A phenylalanine on a helix, close to a short strand of glycine, valine and alanine residues, marks the site considered here on competence damage-inducible protein A from Porphyromonas crevioricanis. The binder is a 63-residue miniprotein. Every structure and every verdict on binding below comes from computation, with no experiment behind it.

Target sequence: MENTTTLVKAIASSLIAARETLSTAESCSGGVLASSITSQSGASAYFEGGVVAYSYAIKTSFLGVSRSDLLTYGAVCETVAVQMAEGIRRRCGSTYGLATTGIAGPEGGSPDKPVGTVWIAVATPDGTYTECLHLDGSRRDIMGLTVNHVLDRLYKLISEDKSC

Starting binder: GSLWFPDNELSIYFAGDDEEYETDEEAYQAALRHFERRVEEDGVPELAALIELLEAAWDKENQ

Initially, the binder's second strand pairs with the target backbone at Gly50, Val52 and Tyr54, while its second helix lies against target Glu48, Phe62 and Arg91 to Gly93. Each mutant is built on and compared with the working design, the best so far, and replaces it only by ranking better. All swaps are in the binder.

Glu9→Gly + Ser11→Arg ranks far worse. In the second strand, Glu9 and Ser11 make backbone hydrogen bonds to target Tyr54 and Val52, respectively, and Glu9 also rests against target Ser55. The mutant cannot be placed reliably on the target, and the effects of a flexible glycine and a long, charged arginine cannot be separated.

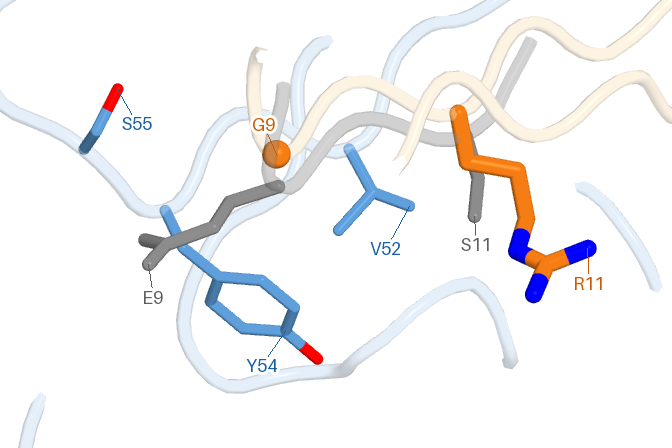
Glu9→Gly + Ser11→Arg near target Val52, Tyr54 and Ser55, with old side chains in gray, new ones in orange and target residues in blue. Dashes in these pictures mark polar contacts in a single prediction; the text follows the consensus of the predictions, so the two can differ.

Phe35→Trp is predicted to be harmless, ranking about the same. Phe35, in the first helix, only grazes target Glu48, whereas tryptophan, with its ring NH, hydrogen-bonds to that residue's backbone. The bond brings no evident advantage, and the swap is not kept.

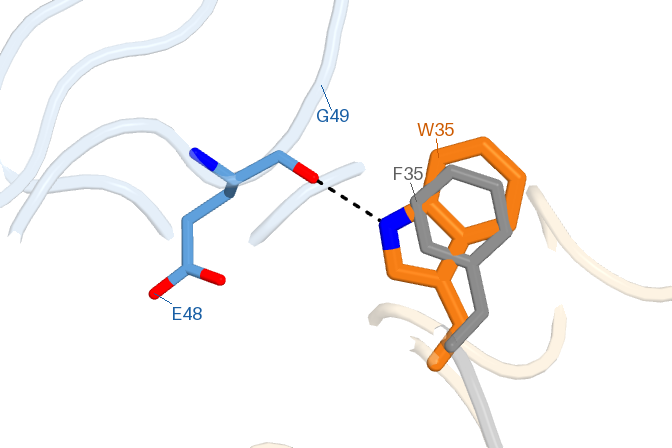
Phe35→Trp beside target Glu48 and Gly49.

With Ile12→Asn, the modelled interface deteriorates sharply. Ile12, in the second strand, has only marginal contact with target Gly50 and Val51, yet the mutant has no dependable binding mode. Asparagine is polar and less suited to strands, so isoleucine may serve to hold the pairing strand in shape.

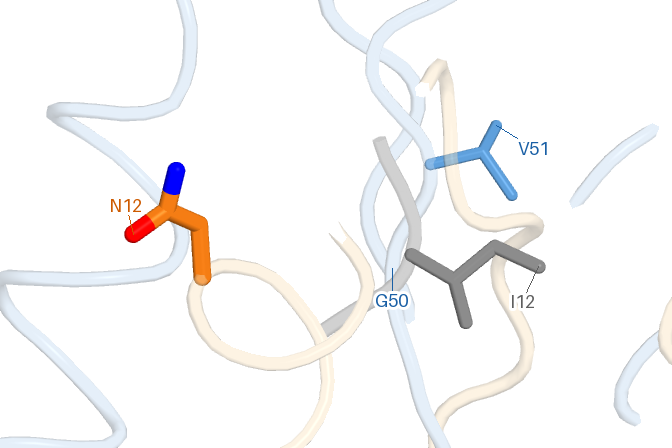
Ile12→Asn, laid onto the earlier design's pose, with target Gly50 and Val51.

Trp4→Tyr + Asn8→Ser ranks better and becomes the working design. Neither aromatic residue at position 4, in the first strand, touches the target consistently, and loop residue 8 brushes target Ser55 and Ile58 both before and after. Both side chains shrink, but the contacts do not explain the gain.

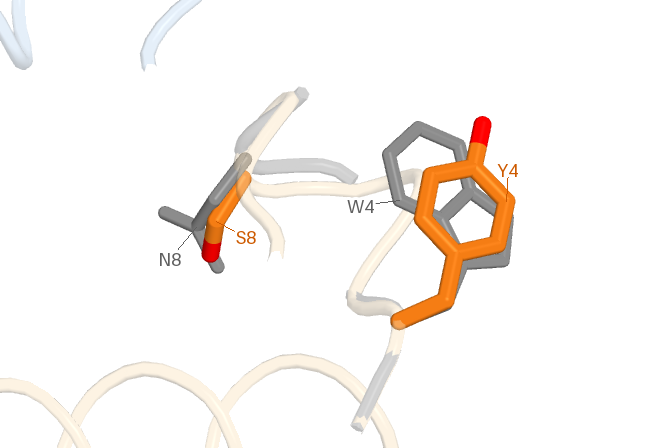
Trp4→Tyr + Asn8→Ser, with no target residue near enough to be drawn.

Tyr13→Ile + Ala49→Met is predicted to be very harmful. Tyr13, in the second strand, lies against target Gly31, Ala34, Ser35, Gly50 and Val52 and pairs with the Gly50 backbone; Ala49, in the second helix, meets target Arg91. No convincing complex emerges for the mutant. Isoleucine probably cannot cover these mostly small residues as a flat ring does, although the larger methionine may share the blame.

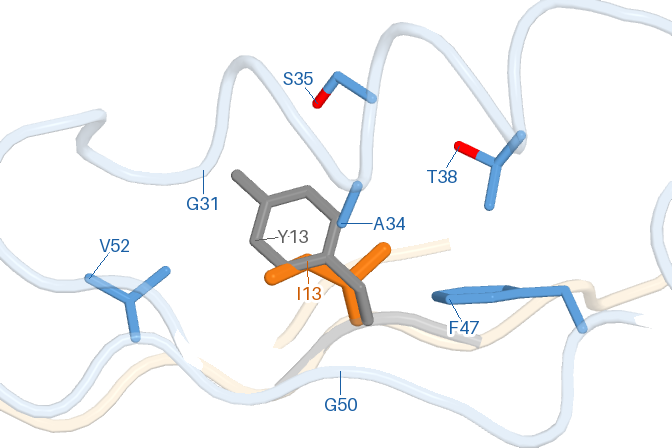
Tyr13→Ile among target Gly31, Ala34, Ser35, Gly50 and Val52.

With Ala49→Ser, the modelled interaction gets stronger, and the swap is carried forward. Serine keeps alanine's contact with target Arg91 and adds a hydrogen bond to its backbone, while binder Glu46 gains contact with target Cys92. A small hydroxyl plausibly suits this end of a target helix, where backbone carbonyls often lack partners.

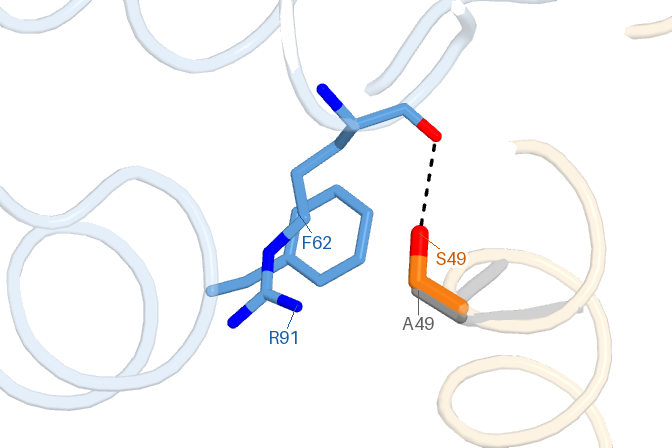
Ala49→Ser with target Phe62 and Arg91.

Leu47→Met ranks far worse. Either side chain reaches target Glu48 and Cys92 from the second helix, but binder Leu10 now loses target Ile58, and binder Tyr13 loses target Ser35. Branched leucine may seat the helix in a way that also keeps the strand in place.

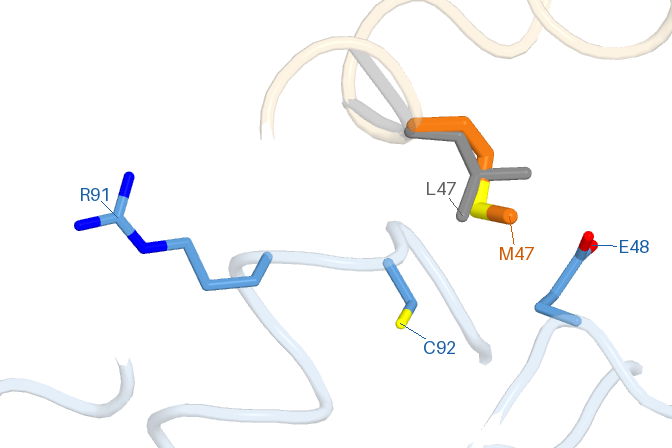
Leu47→Met beside target Glu48, Arg91 and Cys92.

Under Glu9→Gln + Ser49→Phe, the modelled interface deteriorates severely. In the working design, Glu9 leans on target Ser55 and Ser49 hydrogen-bonds to target Arg91; the mutant's placement is uncertain. Trading that hydroxyl for a bulky ring looks more disruptive than neutralizing glutamate, but neither swap is tested alone.

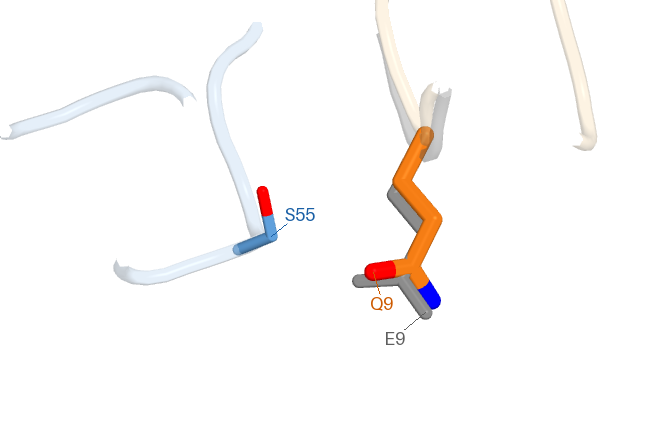
Glu9→Gln next to target Ser55.

Glu9→Gly on its own is predicted to be very harmful. The contact with target Ser55 disappears, and glycine merely skims target Val52. Binder Leu10 gains target Phe62, but binder Tyr13, Glu46 and Leu47 lose target Ser35, Cys92 and Glu48, respectively. Such scattered changes suggest that, in this background, a more flexible strand lets the binder shift.

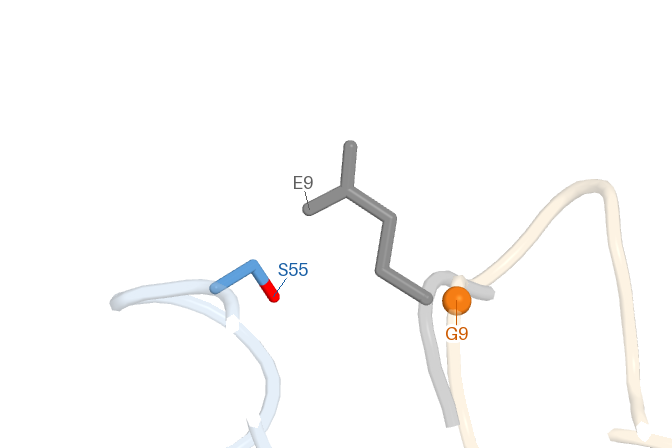
Glu9→Gly next to target Ser55.

With Ser11→Asp, the modelled interaction gets much weaker. Aspartate retains both the backbone pairing and the packing with target Val52, so the contacts leave the loss unexplained. Its poor strand propensity, or a charge held close to the paired backbones, may be responsible.

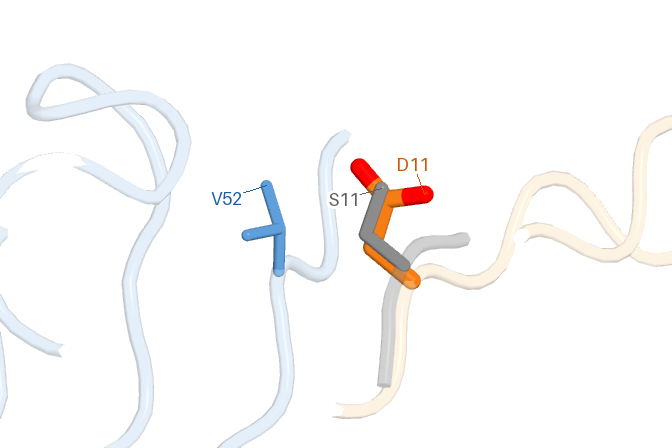
Ser11→Asp against target Val52.

Leu10→Phe + Leu47→Tyr ranks far worse. Leu10 fits against target Val51 and Ile58 from the strand, and Leu47 against target Glu48 and Cys92 from the helix. With rings at both positions, the binder finds no reliable orientation, perhaps because one or both crowd spaces that fit leucine.

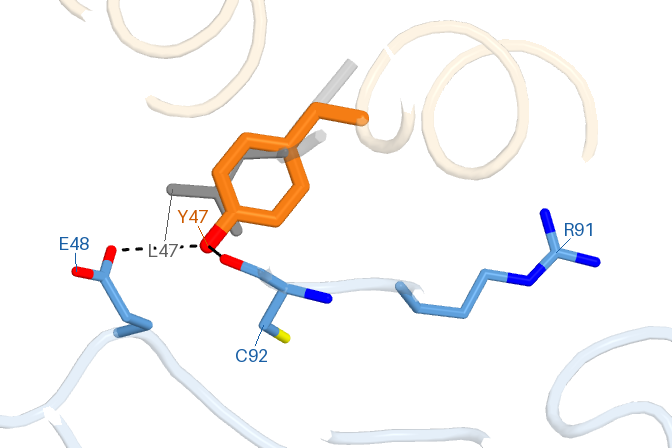
Leu47→Tyr beside target Glu48, Arg91 and Cys92.

Ala15→Gly + Leu50→Gln is predicted to be strongly harmful. Loop residue Ala15 touches target Ala43 and Ser44, and Leu50, in the second helix, lies on target Phe62. The mutant yields no trustworthy complex. Each swap gives up nonpolar surface, which could account for the loss at either position.

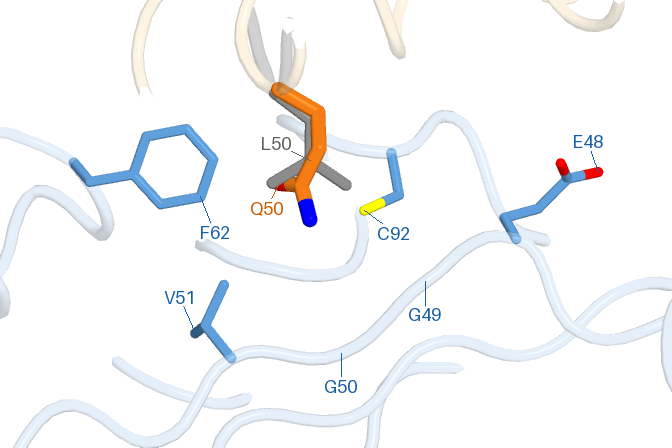
Leu50→Gln, laid onto the earlier design's pose, near target Val51, Phe62 and Cys92.

With Glu9→Gly + Leu50→Met, the modelled interface improves, and both swaps enter the working design. Met50 keeps target Phe62 and also reaches Val51 and Cys92, while Gly9 makes backbone hydrogen bonds to target Tyr54 and Ser55. Binder Tyr4 now meets target Tyr54, and binder Ser8 gains a backbone hydrogen bond to target Ser55, although binder Tyr13 and Ser49 lose their packing with target Ser35 and Arg91. Since Gly9 alone ranks far worse, methionine's longer reach may seat the binder so that the flexible strand can pair further along. Met50 is not tested without Gly9.

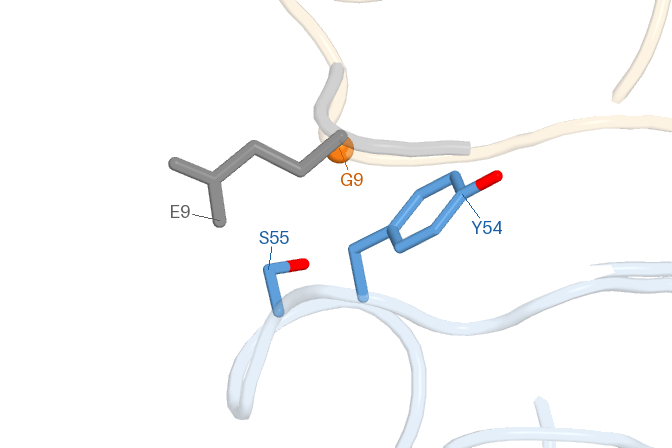
Glu9→Gly with target Tyr54 and Ser55.

Tyr13→Phe leaves the ranking essentially unchanged and is not kept. Phenylalanine covers the same target residues, Gly31, Ala34, Gly50 and Val52, and preserves the backbone bond to Gly50. The tyrosine hydroxyl therefore appears dispensable.

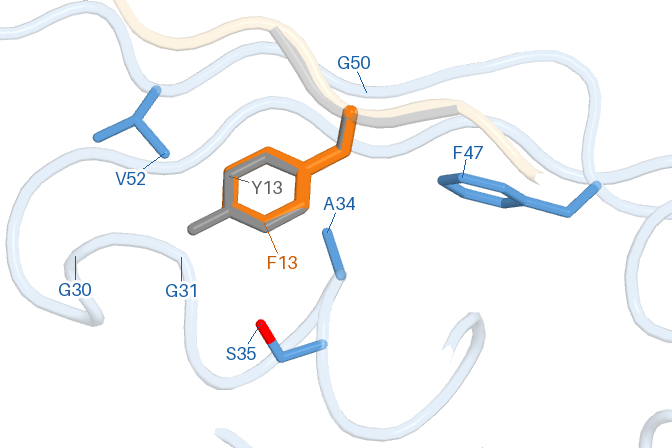
Tyr13→Phe among target Gly31, Ala34, Phe47, Gly50 and Val52.

After Leu10→Val + Ala15→Asp, the modelled interaction gets much weaker. The shorter Val10 keeps target Ile58 but loses Val51. Asp15 stays against target Ala43 and Ser44 and adds hydrogen bonds to both. Those bonds may not repay the cost of stripping water from a carboxylate, though the lost nonpolar contact could also matter.

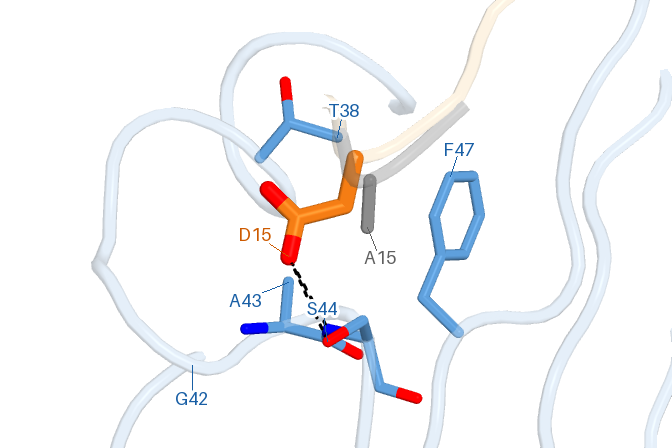
Ala15→Asp near target Thr38, Gly42, Ala43, Ser44 and Phe47.

Leu10→Val + Ser11→Arg ranks about level with the working design and is not adopted. Here Val10 holds both target Val51 and Ile58, and Arg11 pairs and packs with target Val52 as serine does. Binder Tyr13 gains target Phe47, while binder Ser8 loses its bond to target Ser55. Both swaps are thus tolerated in this combination, which casts suspicion on Asp15 in the preceding mutant without proving the case.

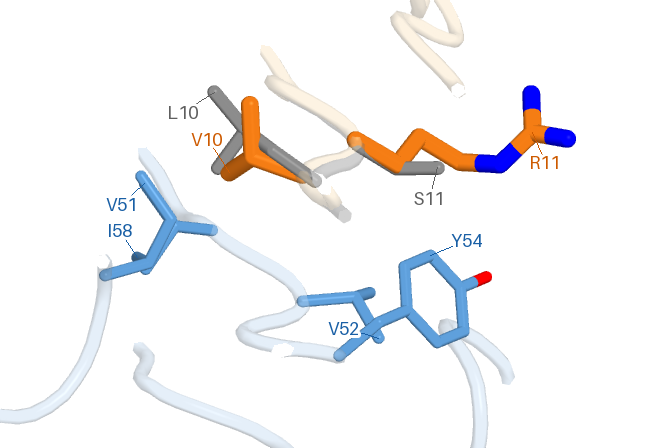
Leu10→Val + Ser11→Arg with target Val51, Val52, Tyr54 and Ile58.

The best design overall carries Trp4→Tyr + Asn8→Ser + Glu9→Gly + Ala49→Ser + Leu50→Met. It ranks far better than the start, and its interface is predicted with confidence.

Final binder: GSLYFPDSGLSIYFAGDDEEYETDEEAYQAALRHFERRVEEDGVPELASMIELLEAAWDKENQ

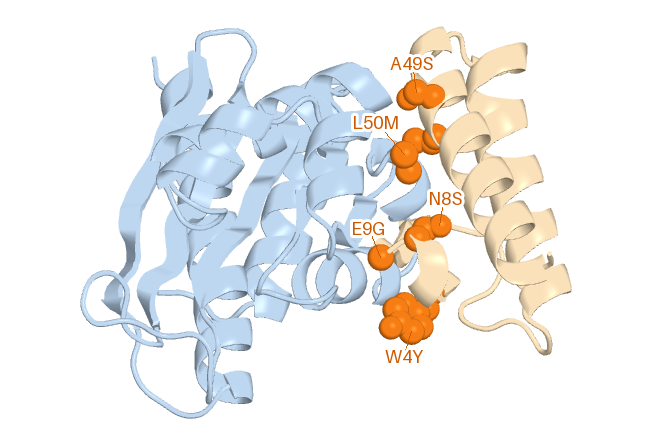
The whole final complex, with the target in pale blue, the binder in pale orange and side chains that differ from the start as orange spheres.

For this target, the predictions favor a binder strand, here residues 9 to 13, that pairs with the target backbone between Gly50 and Ser55. They favor an aliphatic residue at binder position 10 against target Val51 and Ile58, serine at 11 (or arginine, alongside Val10), isoleucine at 12, and tyrosine or phenylalanine at 13 over the small residues around target Gly31. Alanine at 15 covers target Ala43 and Ser44, and binder Arg38 forms a salt bridge with target Glu48, though its contribution is untested.

On the binder's second helix, the models prefer Leu47 against target Glu48 and Cys92, a small hydrogen-bond donor at 49 for the target Arg91 backbone, and nonpolar side chains at 50 and the unvaried 53 around target Phe62. Glycine at 9 is favored only together with Met50. The predictions argue against Asp11, Asn12 and Met47, each harmful alone. Less certainly, because they appear only in pairs, they also disfavor rings at 10, 47 or 49, Ile13, Met49, Gln50, and glycine or aspartate at 15.